Biochemist: The target is a HEPN domain-containing protein from Deinococcus, possibly just one domain of it, and the binder is a nanobody.

Target sequence: MTPFEKARISLQAALQLLKASPSAQAHNQVVHHLHDAHDLIRPETKSGSTGQPFEPLKPKLLSFSQYQRHATEARDHTQEALDELEFMLEEGISAEWVNSIADSIHEAYEKL

Starting nanobody: EVQLVESGGGLVQAGGSLRLSCVASGIILEGRLQAWYRQPPGNERDWVATIYRSKPFYADSVKGRFTVSRDNAKNTLYLQMNSLEPEDTATYYCWDNTAKIWGQGTLVTVSS

What is the site like?

Structural biologist: It is a helical surface where acidic residues, including Glu80, Asp83, Glu84 and Glu91, lie alongside aromatic Phe87 and Trp97 and polar Ser100 and Ser104. Numbering is sequential along each chain, with no antibody scheme. The structures are predictions, and every outcome is computed from them rather than measured.

Biochemist: What does p.Lys55Leu do in the nanobody's CDR2?

Structural biologist: The starting design has no reliable pose, so Lys55 has no assignable partners. The variant scores below it and also lacks a reliable pose, leaving no contacts to explain the drop.

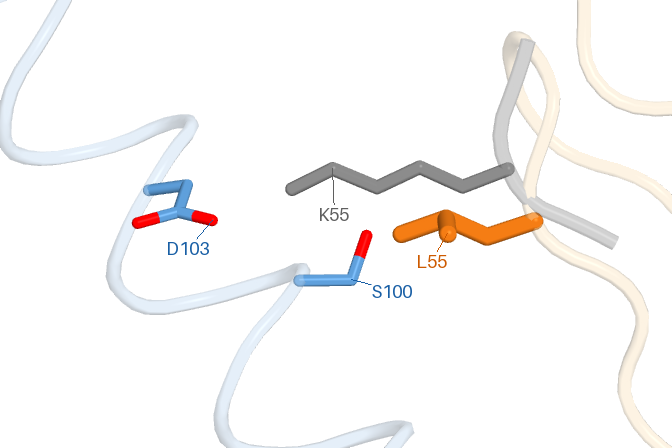
Replacement p.Lys55Leu near target Ser100 and Asp103, with the old side chain gray, the new one orange and target residues blue. Throughout, dashed lines are the polar contacts of just the one model drawn; the text goes by what most predictions agree on, which may be fewer bonds.

Biochemist: What about p.Leu33Phe in CDR1 with p.Asn97Tyr in CDR3?

Structural biologist: Neither old residue has defined contacts. The modelled interaction gets stronger, and this becomes the working design. A credible pose appears, with Phe33 against target Asp83, Phe87 and Trp97, and the binder's Tyr97 against target Phe87 and Glu91. The two rings probably help cover the aromatic patch, though their contributions cannot be separated here.

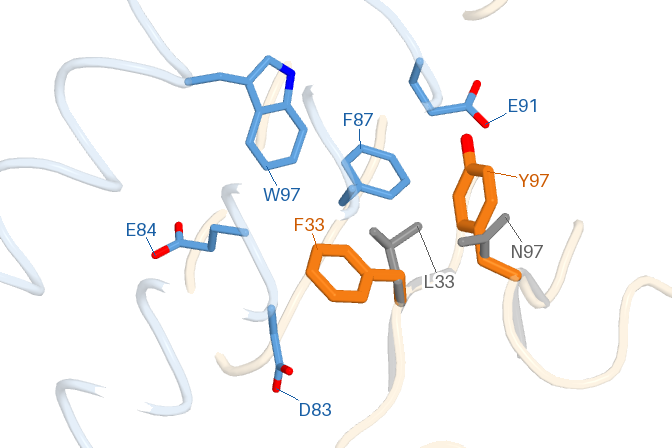
Replacements p.Leu33Phe and p.Asn97Tyr near target Asp83, Phe87, Glu91 and Trp97, with the old binder laid onto the new pose.

Biochemist: And p.Arg32His, p.Gln34Leu and p.Phe57His together?

Structural biologist: Arg32 and Gln34 in CDR1 have no stable partners, while Phe57 in CDR2 lies against target Glu96, Trp97 and Ser100. The variant scores above the working design, so all three carry forward. Of the new residues, only His57 touches the target, at Trp97. Framework Tyr37 gains packing and a hydrogen bond with target Glu91, and framework Trp47 meets target Phe87. Meanwhile, binder Tyr52, Arg53 and Tyr97 lose contact with target Glu84, Asp76 and Glu91, respectively. Better framework seating may explain the gain, but no single replacement can claim it.

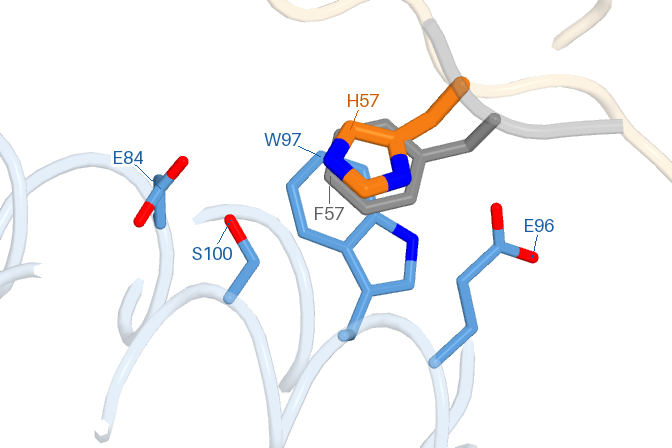
Replacement p.Phe57His near target Glu96, Trp97 and Ser100.

Biochemist: How does p.Trp95Phe in CDR3 fare?

Structural biologist: Trp95 makes no consistent target contact. The variant scores far below the working design. Phe95 makes none either, but the pose moves. Binder Phe33 and His57 pick up target Glu84 and Ser100, while the framework loses its Tyr37–Glu91 and Trp47–Phe87 contacts. The larger ring may support the binding face from within.

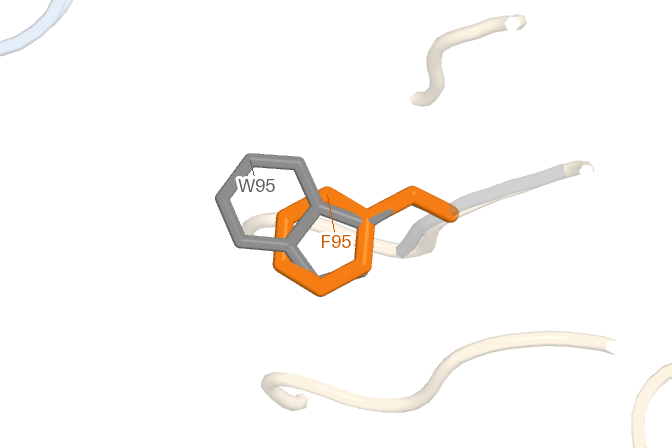
Replacement p.Trp95Phe, with the old binder laid onto the new pose and no target residue close enough to draw.

Biochemist: What happens with p.Arg53Val and p.Tyr97Lys?

Structural biologist: Arg53 in CDR2 forms a salt bridge with target Glu80, and Tyr97 rests on target Phe87. This variant is expected to be a much weaker binder. Val53 has no regular partner, Lys97 still reaches Phe87, and binder Phe33 adds target Glu84. Losing either the polar link or the ring could be responsible.

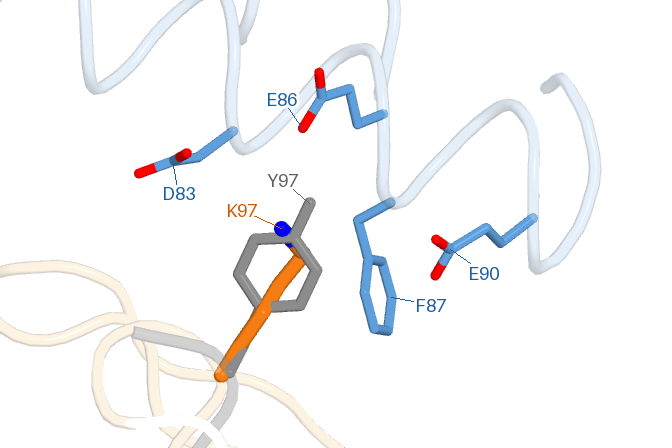
Replacement p.Tyr97Lys near target Asp83, Glu86, Phe87 and Glu90.

Biochemist: And p.Phe33Leu with p.Tyr97Leu?

Structural biologist: Phe33 covers target Asp83, Phe87 and Trp97, and the binder's Tyr97 shares Phe87. The modelled interaction gets far weaker, and no dependable pose remains. Leucine is hydrophobic but lacks a broad, flat face, which suggests that greasiness alone is insufficient at one or both positions.

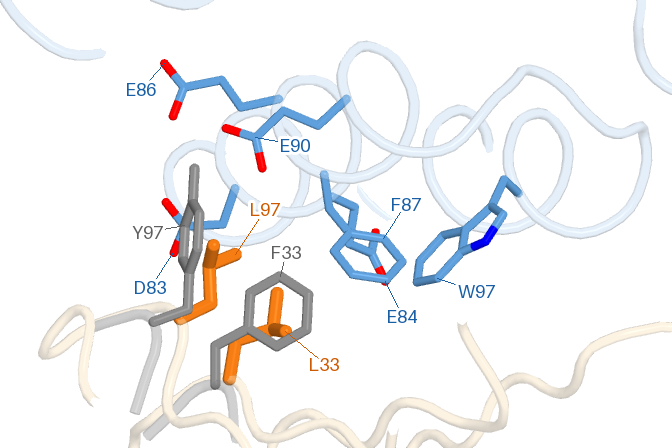
Replacements p.Phe33Leu and p.Tyr97Leu near target Asp83, Phe87 and Trp97.

Biochemist: What of p.Thr50Ala with p.Lys55Asn, both in CDR2?

Structural biologist: Thr50 sits against target Phe87 and Trp97. Lys55 forms salt bridges with target Glu80 and Glu84 and hydrogen bonds with Ser100 and Ser104. The pair scores far below the working design, and the pose becomes uncertain. Alanine offers less packing surface and asparagine lacks lysine's charge and reach, so either may contribute.

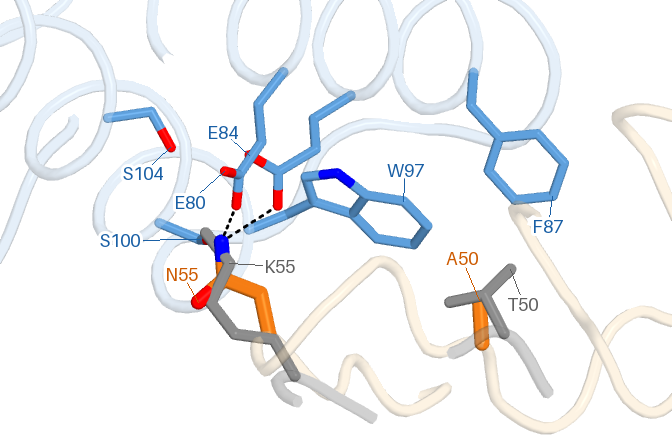
Replacements p.Thr50Ala and p.Lys55Asn near target Glu84, Phe87, Trp97 and Ser100.

Biochemist: How about p.Tyr52Arg with p.His57Asn?

Structural biologist: Tyr52 in CDR2 lies along target Glu80 and Asp83, hydrogen bonding to the latter, and His57 touches target Trp97. A much weaker binder is predicted, with no trustworthy pose. Added positive charge apparently cannot make up for removing these two rings, even on an acidic surface.

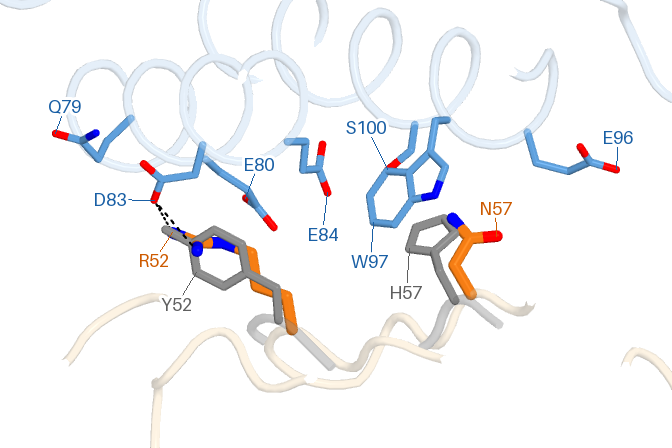
Replacements p.Tyr52Arg and p.His57Asn near target Glu80, Asp83 and Trp97.

Biochemist: What does p.Arg53Asn do alone?

Structural biologist: It replaces the arginine paired with target Glu80. The variant scores above the working design and takes its place. Asn53 hydrogen bonds to the same glutamate. A compact amide may keep that link with less flexibility to restrain, so this position seems not to need a charge.

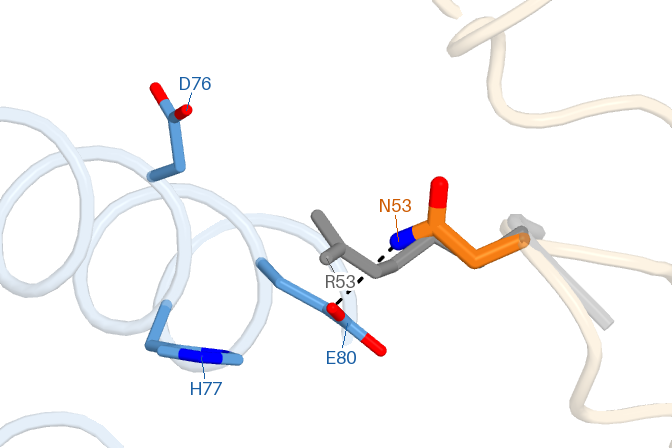
Replacement p.Arg53Asn near target Asp76, His77 and Glu80.

Biochemist: And p.Pro56Leu in CDR2?

Structural biologist: Pro56 only grazes target Glu96. The modelled interaction gets stronger, and Leu56 joins the working design. It has no persistent target partner, so contacts do not explain the gain; removing proline might let the loop settle differently.

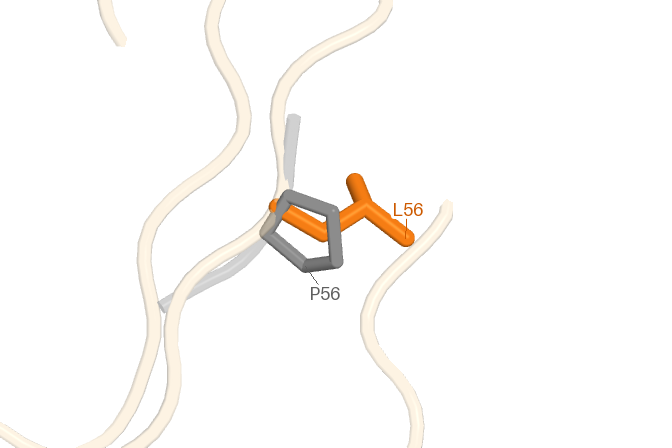
Replacement p.Pro56Leu, with no target residue close enough to draw.

Biochemist: What is the effect of p.Phe33Thr?

Structural biologist: Phe33 still spans target Asp83, Phe87 and Trp97. With threonine, the design is expected to be a far weaker binder, and it has no convincing pose. This replacement isolates position 33 and supports the idea that its ring anchors the nanobody on the aromatic patch.

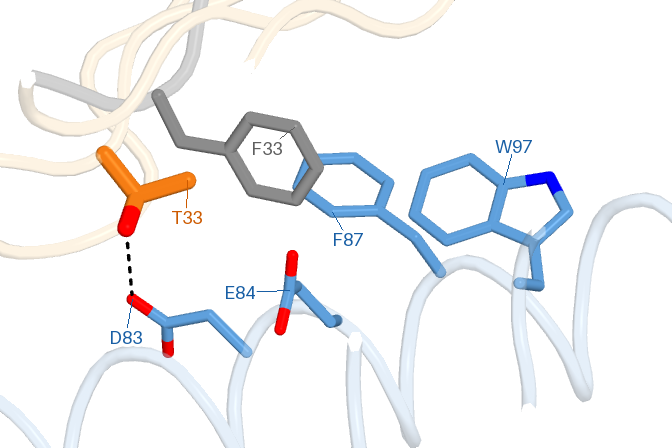
Replacement p.Phe33Thr near target Asp83, Phe87 and Trp97.

Biochemist: How does p.Lys55Ser compare?

Structural biologist: Lys55 now has a salt bridge to target Glu84 and hydrogen bonds to Ser104 and Ser100, including the latter's backbone. Serine scores below the working design. It hydrogen bonds to Glu84 and Ser100, but the charge pairing and the Ser104 and backbone links are gone, which probably accounts for the drop.

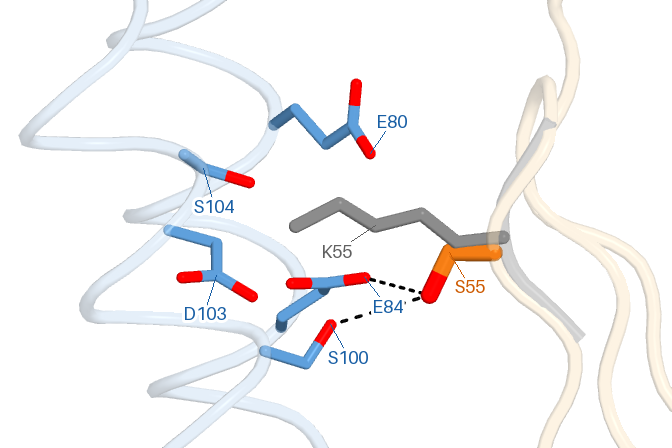
Replacement p.Lys55Ser near target Glu84, Ser100 and Ser104.

Biochemist: What about combining p.Tyr52Lys, p.Asn53Leu and p.Tyr97Pro?

Structural biologist: Tyr52 engages target Glu80 and Asp83, and Asn53 bonds to Glu80. Tyr97 now lies against target Asp83 and Phe87 and hydrogen bonds to Glu86. The modelled interaction gets much weaker. Lys52 forms a salt bridge with Asp83, and both it and Leu53 touch Glu80, but Pro97 has no lasting contact. The new charge pair seems a poor trade for the lost rings and hydrogen bonds, though the cost cannot be divided among the replacements.

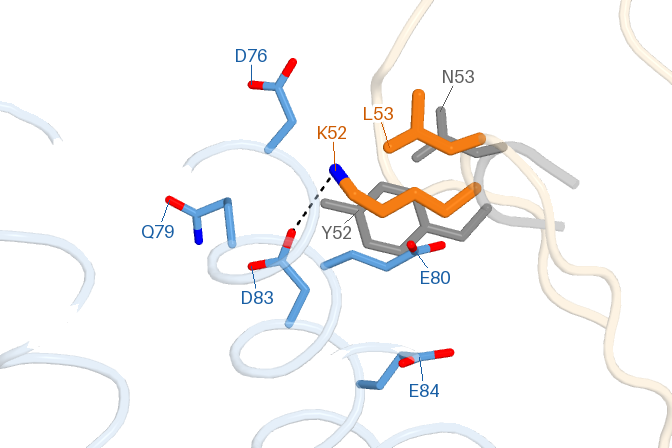
Replacements p.Tyr52Lys and p.Asn53Leu near target Glu80, Asp83 and Glu84.

Biochemist: And p.Thr98Gln in CDR3?

Structural biologist: Thr98 has no regular target partner. The variant scores about level with the working design, which keeps threonine. Gln98 hydrogen bonds to target Asp83, but binder Tyr97 comes off target Phe87, so gain and loss may cancel.

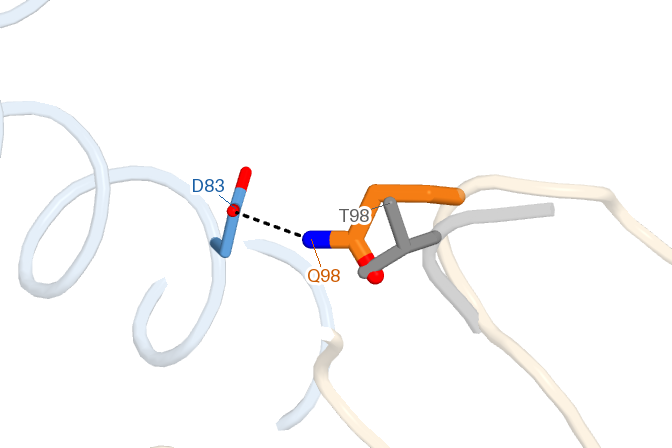
Replacement p.Thr98Gln near target Asp83.

Biochemist: What does p.Lys55Leu do in this background?

Structural biologist: Here it replaces a lysine linking target Glu84, Ser100 and Ser104. The variant is expected to be a weaker binder. Leu55 lies against target Glu80 and Glu84, and binder His57 gains a hydrogen bond to Glu84. Leucine can neither pair with a charge nor hydrogen bond through its side chain, so it likely suits this polar spot poorly.

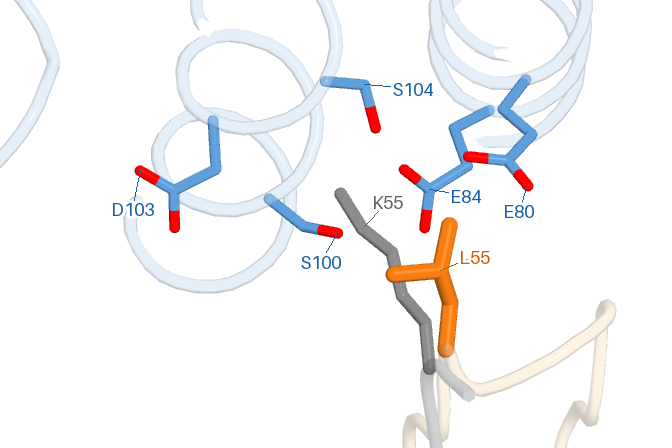
Replacement p.Lys55Leu near target Glu80, Glu84, Ser100 and Ser104.

Biochemist: How does p.Tyr52Trp fare?

Structural biologist: Tyr52 packs along target Glu80 and Asp83, with a hydrogen bond to Asp83. Tryptophan scores far below the working design. It touches both residues but loses that bond, suggesting that the position depends on tyrosine's hydroxyl or its particular shape.

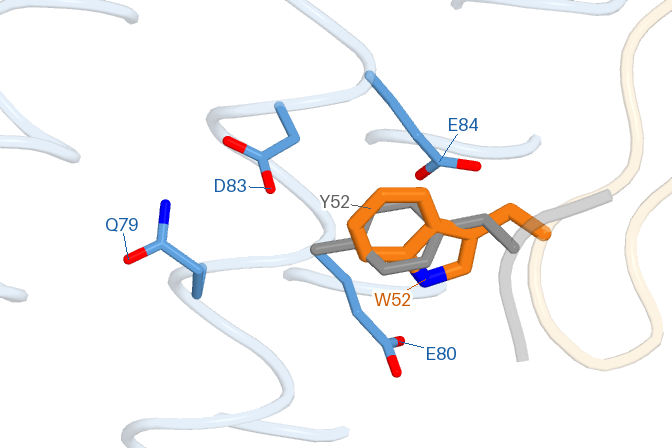
Replacement p.Tyr52Trp near target Glu80, Asp83 and Glu84.

Biochemist: And p.Tyr52Asp?

Structural biologist: Starting from the same tyrosine contacts with target Glu80 and Asp83, the modelled interaction gets far weaker. Asp52 still touches Glu80, but puts a negative charge close to it and to target Glu84. Repulsion probably compounds the loss of the ring and hydrogen bond.

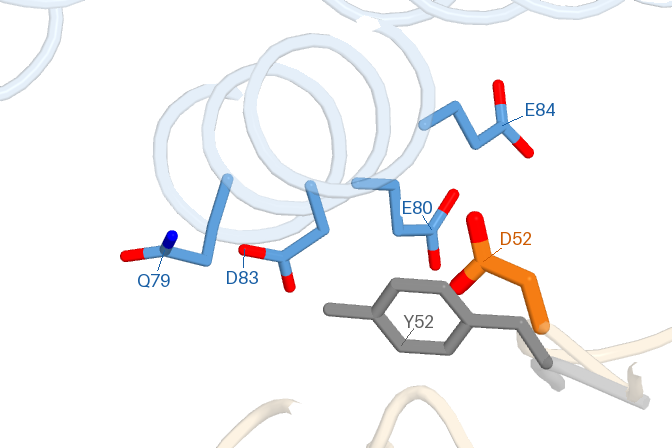
Replacement p.Tyr52Asp near target Glu80, Asp83 and Glu84.

Biochemist: What happens with p.Thr50Tyr?

Structural biologist: Thr50 nestles against target Phe87 and Trp97. The variant scores below the working design. Tyr50 touches both, plus target Glu84, and hydrogen bonds to Glu84 and Trp97. Binder Lys55 and His57 also add contacts with Glu84. However, binder Phe33 loses target Trp97, so the bulky ring may crowd out a more valuable contact.

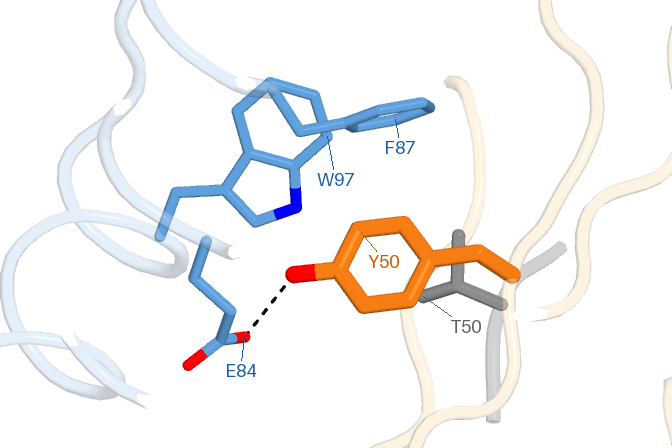
Replacement p.Thr50Tyr near target Glu84, Phe87 and Trp97.

Biochemist: What about p.Thr98Gln together with p.Ala99Thr?

Structural biologist: Neither old CDR3 residue consistently reaches the target. Predicted binding is essentially unchanged, and neither replacement is kept. Gln98 brushes target Asp83, Thr99 stays clear, and binder Trp95 gains target Phe87 as binder Tyr97 loses it, apparently an even exchange.

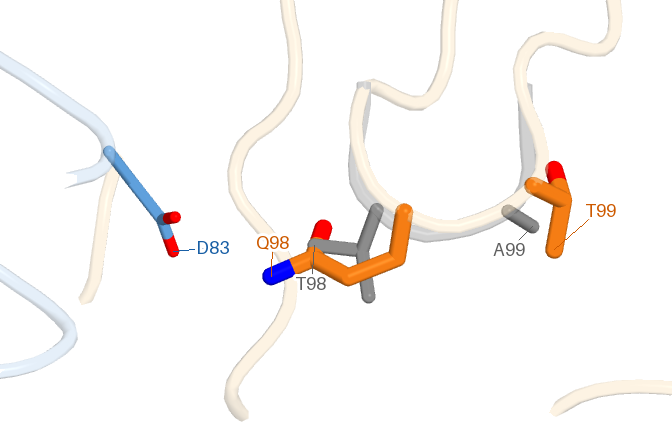
Replacements p.Thr98Gln and p.Ala99Thr near target Asp83.

Biochemist: Which design comes out best overall?

Structural biologist: The one carrying p.Arg32His, p.Leu33Phe, p.Gln34Leu, p.Arg53Asn, p.Pro56Leu, p.Phe57His and p.Asn97Tyr. It scores far above the start, and its interface is predicted with confidence.

Final sequence: EVQLVESGGGLVQAGGSLRLSCVASGIILEGHFLAWYRQPPGNERDWVATIYNSKLHYADSVKGRFTVSRDNAKNTLYLQMNSLEPEDTATYYCWDYTAKIWGQGTLVTVSS

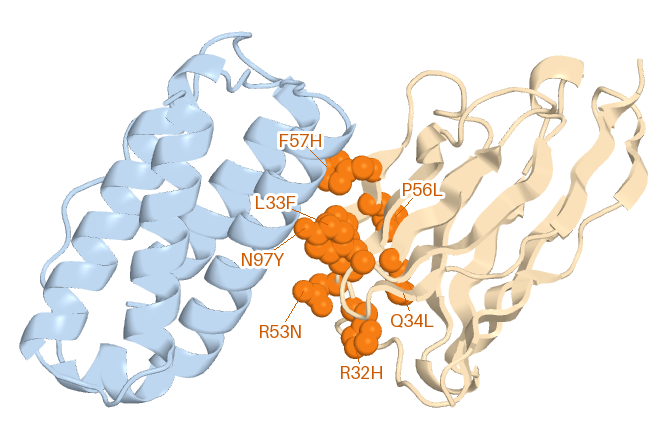
The final complex, with the target pale blue, the binder pale orange and side chains that differ from the start as orange spheres.

Biochemist: So what does this target want from a binder?

Structural biologist: The predictions favor close packing over target Phe87 and Trp97, provided by the binder's aromatic Phe33, compact Thr50 and framework Trp47. Binder Tyr97 adds a ring on target Phe87 and a hydrogen bond to Glu86, while His57 touches target Trp97 and bonds to Ser100.

Around that patch, they favor well-placed polar groups: binder Tyr52 for target Asp83, a neutral amide at 53 for Glu80, and a long, positive Lys55 for Glu84, Ser100 and Ser104. Framework Tyr37 and Lys63 pair with target Glu91 and Glu96, though neither is varied here. Binder Trp95 and Leu56 are preferred despite lacking steady target contacts.

The predictions argue against losing the ring at binder position 33, adding bulk at 50, shrinking 95, removing the charge at 55, or replacing Tyr52, whether with a larger ring or an acid. Extra contacts seem to offer little when they displace packing on the target's aromatic patch.